Side-chain edits in a minibinder designed against Trichoplax Mediator subunit 28

The surface covered by the binder ran along two helices of Mediator of RNA polymerase II transcription subunit 28 from Trichoplax and reached the short loop between them. It offered a long strip of aliphatic and aromatic side chains, bordered by charged and polar ones. The starting design, a 75-residue minibinder, laid two helices of its own along this strip.

Target sequence: MSENLIDQLEDNLKDCVNCIGKKLGEEDLKVVTDKFIECSQRVEDYFLKYGITQNKVKNITYGDVAQLKDELERKELLLKRNLDKLTEYQSTLDQLHQQDLTKWKE

Starting design: PPSSSSSASARRRRRRVRRLLREILANLKELKAIGKELVRQVKNGSLSISLLQEFIRLIKRIIRQLRIAIALALA

All structures were predicted, and each effect on binding was computed from the modelled interface rather than measured. Every variant was made from, and compared with, the best design so far, called the reference, which was initially the starting design.

Variant 1. The edit I62F enlarged a residue of the binder's second helix that lay against target L13 and F36. The variant was predicted to bind worse and was not kept. The phenylalanine met the same partners, and contacts appeared elsewhere, including binder F55 with target L9. The contacts alone did not explain the loss.

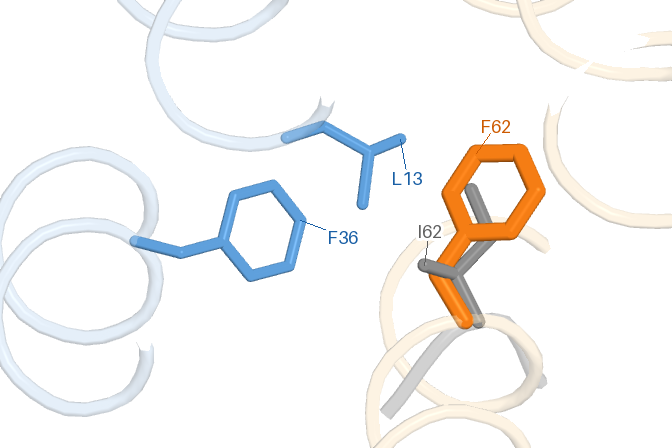
The I62F edit beside target L13 and F36, with the old binder overlaid on the new pose, the old side chain in gray, the new one in orange and target residues in blue. In every panel, a dashed line is a polar contact in that particular model; a bond that most other predictions lack is treated as absent in the text.

Variant 2. K36R exchanged one basic residue for another in the binder's first helix, where the lysine had no persistent contact with the target. Predicted binding was essentially unchanged, and the reference stayed. The arginine only grazed target I6 and D7, probably too lightly to matter.

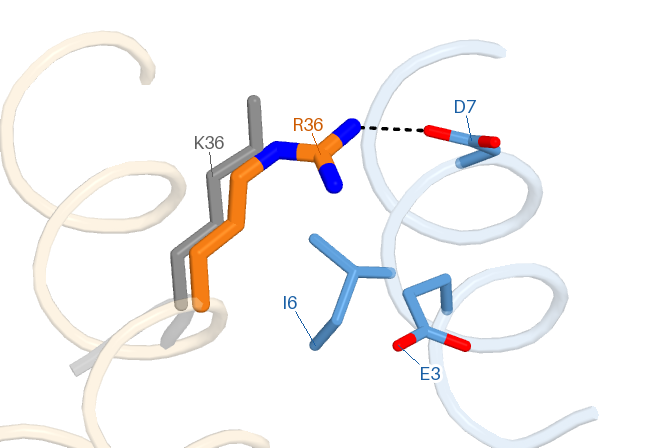
The K36R edit near target E3, I6 and D7.

Variant 3. L21I and I63L swapped two side chains for their isomers. Binder L21 had rested on target V17 and I20, and binder I63 on target F36 and I37. The pair was computed to be strongly unfavorable and was dropped. Binder I21 no longer reached target I20, and neighboring L25 lost target V17, while L63 kept its partners and added target L86. Moving a branch point may have spoiled the fit, though neither edit was tested alone.

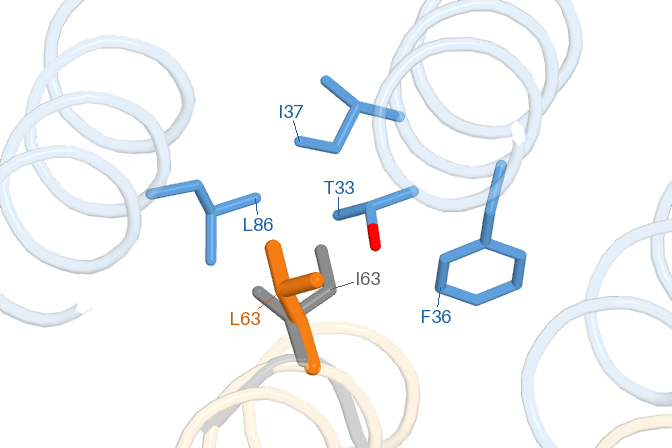
The I63L edit among target T33, F36, I37 and L86, with the old binder overlaid on the new pose.

Variant 4. L38M put a more flexible side chain where the binder's leucine leaned on target F47. It was computed to be neutral and was not adopted. Methionine kept that contact, while binder V39 traded target F47 for E3 and binder L47 settled against F47. A hydrophobic residue of similar size apparently served equally well.

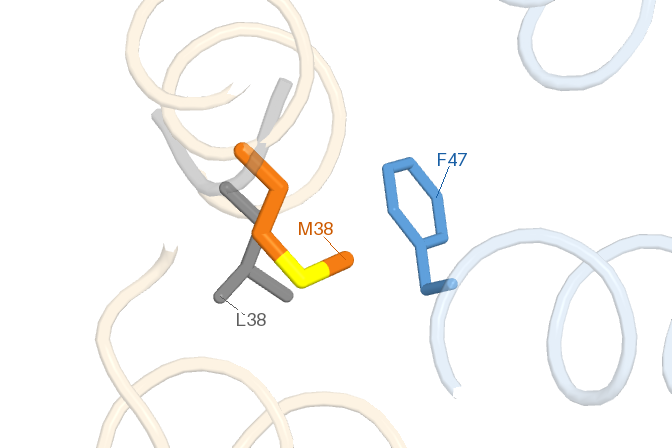
The L38M edit next to target F47.

Variant 5. L28Y and L38F introduced aromatic rings into the binder's first helix. L28 had contacted target E10, L13 and K14, and L38 target F47. The variant was predicted to bind far worse and was discarded. It could not be placed reliably on the target, so its contacts were unknown. One or both rings may have been too bulky.

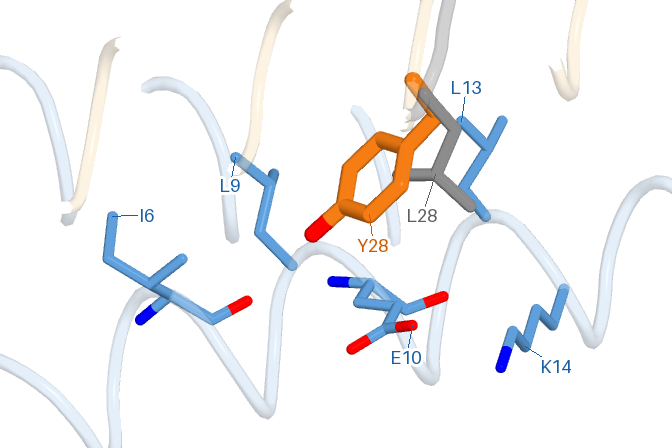
The L28Y edit, superimposed on the reference pose, with target I6, L9, E10, L13 and K14.

Variant 6. F55I removed a binder ring that sat against target V43 and F47. This edit was expected to reduce affinity greatly, and F55 was retained. The isoleucine lost V43 and only brushed F47. The shorter side chain probably could not replace the reach and broad aromatic face of phenylalanine.

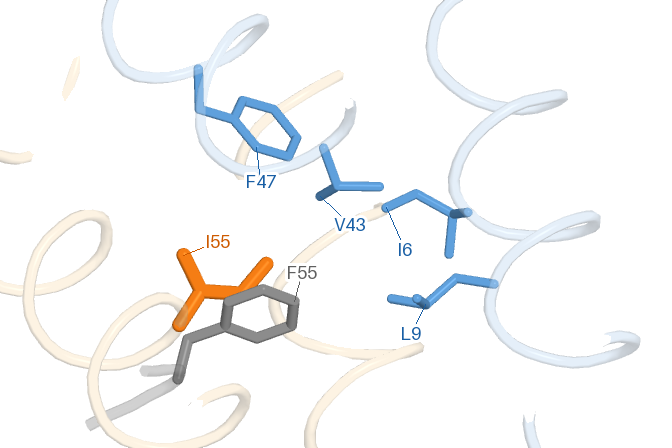
The F55I edit with target I6, L9, V43 and F47.

Variant 7. L25P and A69Q altered both binder helices, at a leucine that touched target V17 and an alanine that just reached target I20. Computed to be highly unfavorable, the combination was set aside. No dependable binding arrangement emerged. Proline lacks the backbone hydrogen-bond donor that a helix needs and may have distorted the first helix, although the larger glutamine could also have contributed.

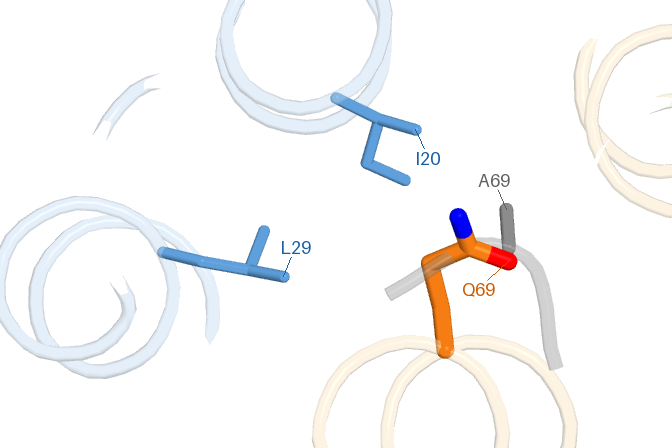
The A69Q edit near target I20 and L29.

Variant 8. I56T placed a small polar residue where the binder's isoleucine lay against target E44. The variant was predicted to bind better and became the reference. The threonine formed a hydrogen bond with E44, and binder I59 gained contact with the same glutamate. A hydroxyl likely suited the carboxylate better than a hydrocarbon surface had.

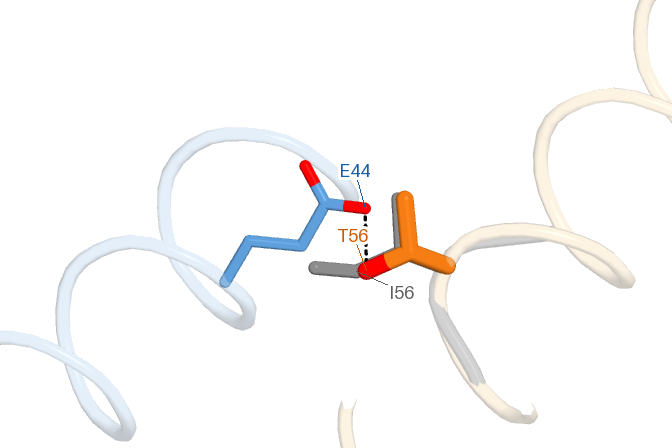
The I56T edit beside target E44, with the old binder overlaid on the new pose.

Variant 9. R14K was combined with I62F. Binder R14 had been close to the similarly charged target K23, and I62 against target L13 and F36. The edits were expected to reduce affinity and were not carried forward. Lysine left the like charges close together and F62 kept the same partners, but binder L28 lost target L13, and binder V42 lost its backbone hydrogen bond to target Y50. Given variant 1, the phenylalanine was a plausible cause.

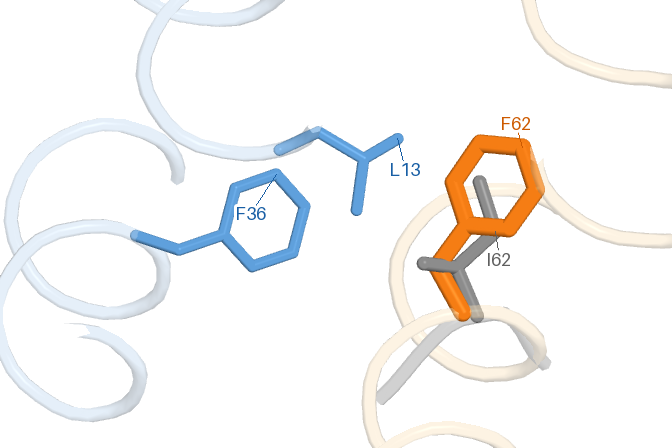
The I62F edit with target L13 and F36.

Variant 10. I63F enlarged the binder residue resting on target F36 and I37. Predicted binding was much worse, so isoleucine stayed. The ring kept both partners and reached target L79, but the binder shifted. It lost the V42 hydrogen bond to target Y50, the K43 salt bridge to target E3 and the L52 contact with target L48. Accommodating the ring seemed to unseat the far end of the interface.

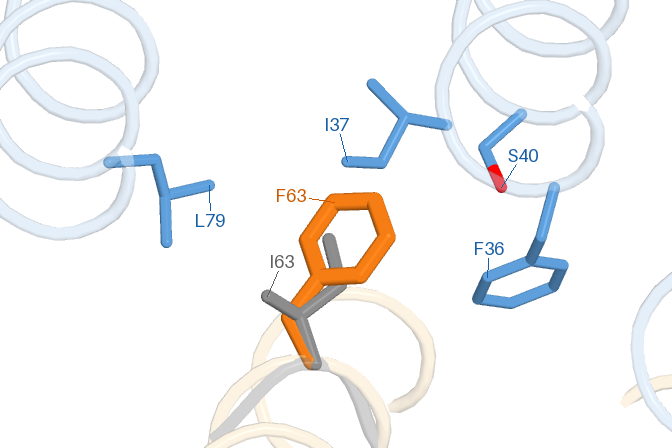
The I63F edit among target F36, I37, S40 and L79, with the old binder overlaid on the new pose.

Variant 11. L28K brought a positive charge to the binder position facing target E10, L13 and K14. Affinity was expected to remain about the same, and the reference stood. The lysine gave up K14, still lay along E10 and L13, and formed a salt bridge with E10, while binder K36 paired with target D7. These charge pairs may simply have offset the loss of leucine's hydrophobic packing.

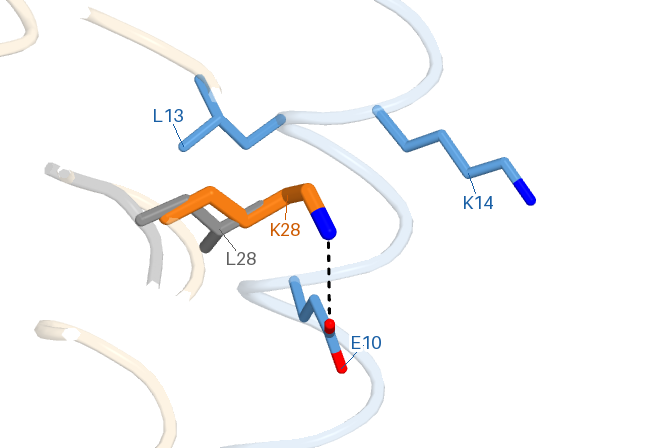
The L28K edit with target E10, L13 and K14.

Variant 12. L47A shortened a binder loop residue that skimmed target F47 and G51, and I70Q replaced one seated on target I20 and L29. Together they were computed to be unfavorable, and neither was kept. The alanine made no lasting contact, whereas the glutamine retained both partners and hydrogen-bonded to target T33. The cost may have come from burying an amide, trimming the loop contact, or both.

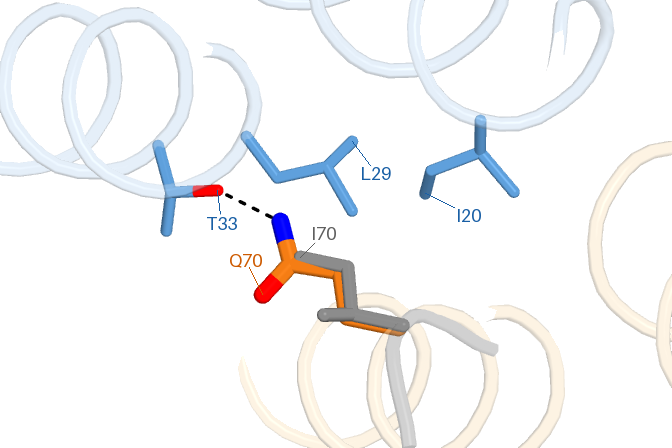
The I70Q edit with target I20, L29 and T33.

Variant 13. L52P and I59V both fell in the binder's second helix. L52 had touched target F47, L48 and L77, and I59 target S40 and E44. A large reduction in affinity was predicted, and the variant was rejected. Proline had no stable partner, valine reached only S40, and binder F55 lost target F47. Thinner packing around F47 was a likely cause, but the two edits were not separated.

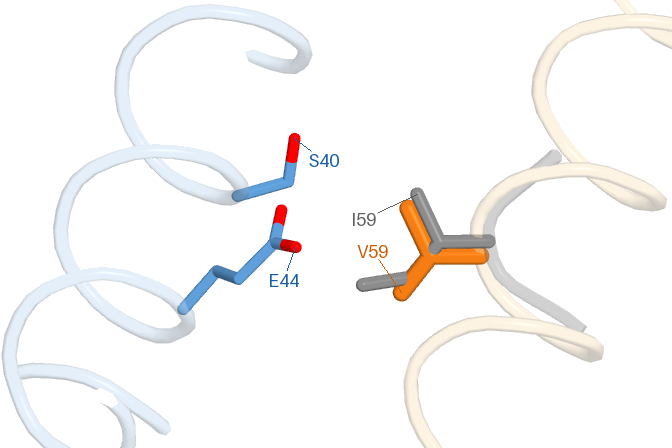
The I59V edit beside target S40 and E44.

Variant 14. V17L changed a binder residue in light contact with target I20, and L66K one nestled against target L13, C16 and F36. The variant was predicted to bind far worse and was abandoned. Its position on the target was uncertain. Placing a charge in that nonpolar patch was the likelier problem, though V17L was not examined alone.

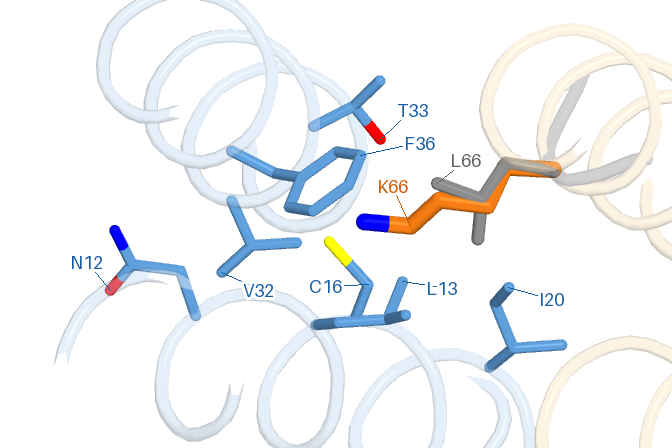
The L66K edit, superimposed on the reference pose, with target residues including L13, C16 and F36.

Variant 15. L66F put an aromatic residue at the same binder position, opposite target L13, C16 and F36. It was computed to be strongly unfavorable, and leucine remained. Again the model gave no trustworthy placement. Hydrophobicity alone was evidently insufficient, suggesting that the site also selected for size and shape.

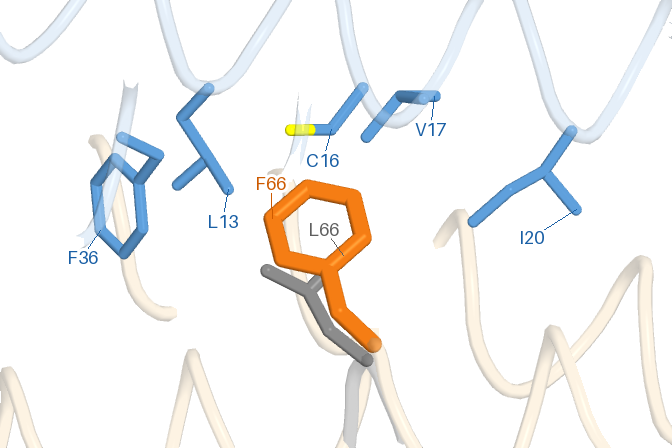
The L66F edit, superimposed on the reference pose, with target L13, C16, V17, I20 and F36.

Variant 16. S7P altered a serine near the binder's N-terminus that had no regular target contact, and I49E a second-helix isoleucine that touched target E73. The pair was expected to enhance affinity, and this variant became the reference. Neither new residue contacted the target consistently, so the contacts did not explain the gain, and neither edit could be credited individually.

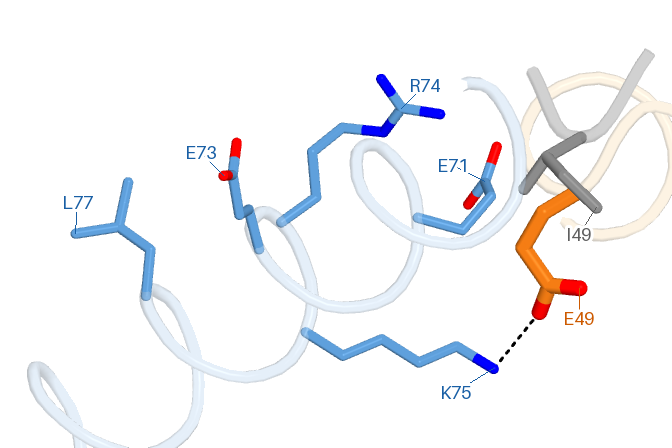
The I49E edit with target E71, E73, R74, K75 and L77.

Variant 17. R67K and L74F lay toward the binder's C-terminus, where R67 grazed target I37 and L74 rested on target E26 and L29. The variant was predicted to bind much worse and was not retained. The lysine made no persistent contact, and the phenylalanine kept L29 but exchanged E26 for target K23. The binder shifted, and its T56 and I59 both lost target E44. The larger ring may have driven the movement, though R67K could have contributed.

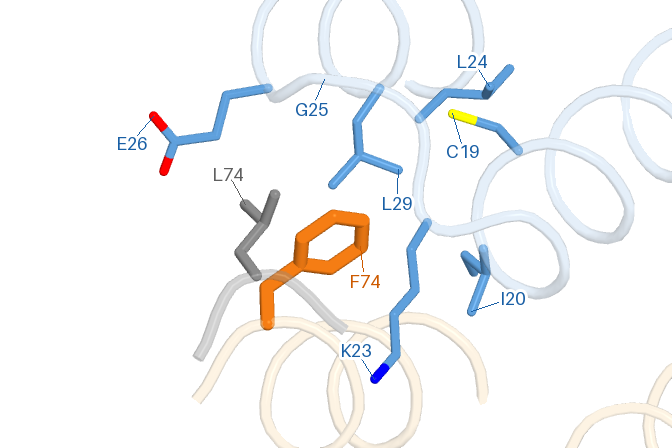
The L74F edit with target residues including K23, E26 and L29.

Variant 18. L21V and L74I replaced two binder leucines with β-branched residues. L21 had contacted target V17 and I20, and L74 target E26 and L29. The edits were expected to reduce affinity sharply, and the reference was kept. Valine scarcely reached target V17, isoleucine kept only E26, and the hydrogen bond from binder T56 to target E44 disappeared. As in variant 3, leucine's reach may have mattered at position 21, although that position was never edited alone.

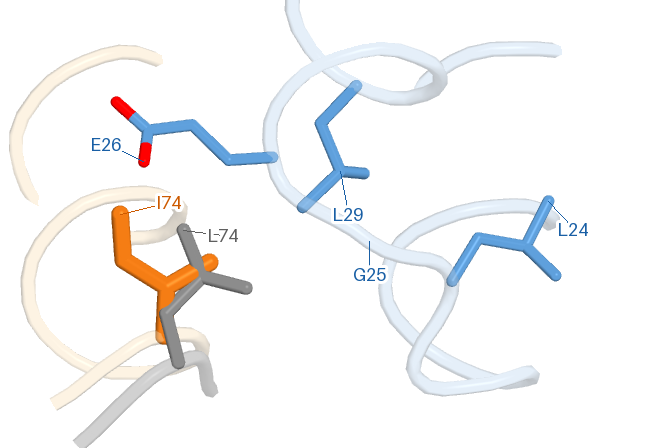
The L74I edit with target L24, G25, E26 and L29.

The best design overall was variant 16, which carried S7P, I49E and I56T. It was predicted to bind far better than the starting design, and its interface was modelled with confidence.

Final design: PPSSSSPASARRRRRRVRRLLREILANLKELKAIGKELVRQVKNGSLSESLLQEFTRLIKRIIRQLRIAIALALA

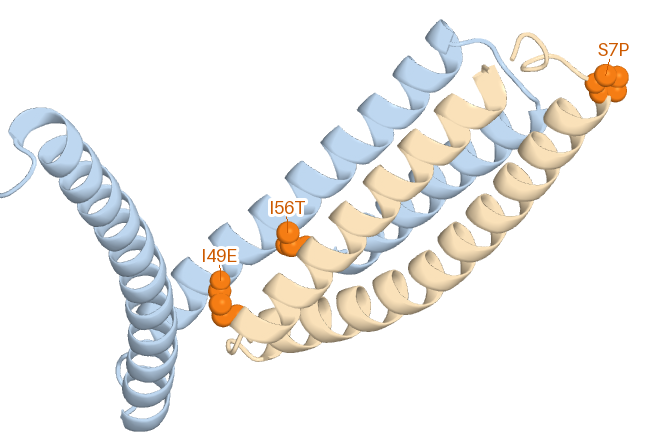
The final complex, with the target in pale blue, the binder in pale orange and the side chains that differ from the start as orange spheres.

The predictions favored a binder that matched the target's hydrophobic strip closely in shape. The center of the interface was carried by binder I62, I63 and L66 around target L13 and F36, where medium-sized aliphatic side chains were preferred to phenylalanine at each position. Binder position 55, against target V43 and F47, instead favored its aromatic ring over isoleucine. Paired edits gave less direct support for keeping leucine at binder positions 21, 25, 52 and 74, and isoleucine at 59 and 70.

At the polar border, the predictions favored a hydrogen-bonding threonine at binder position 56, facing target E44, and they also favored P7 with E49 for reasons that remained unclear. Position 28 tolerated lysine, 36 arginine and 38 methionine, without predicted gain. They weighed against added bulk or charge in the nonpolar center, shortened packing residues, and proline at helical positions that contacted the target.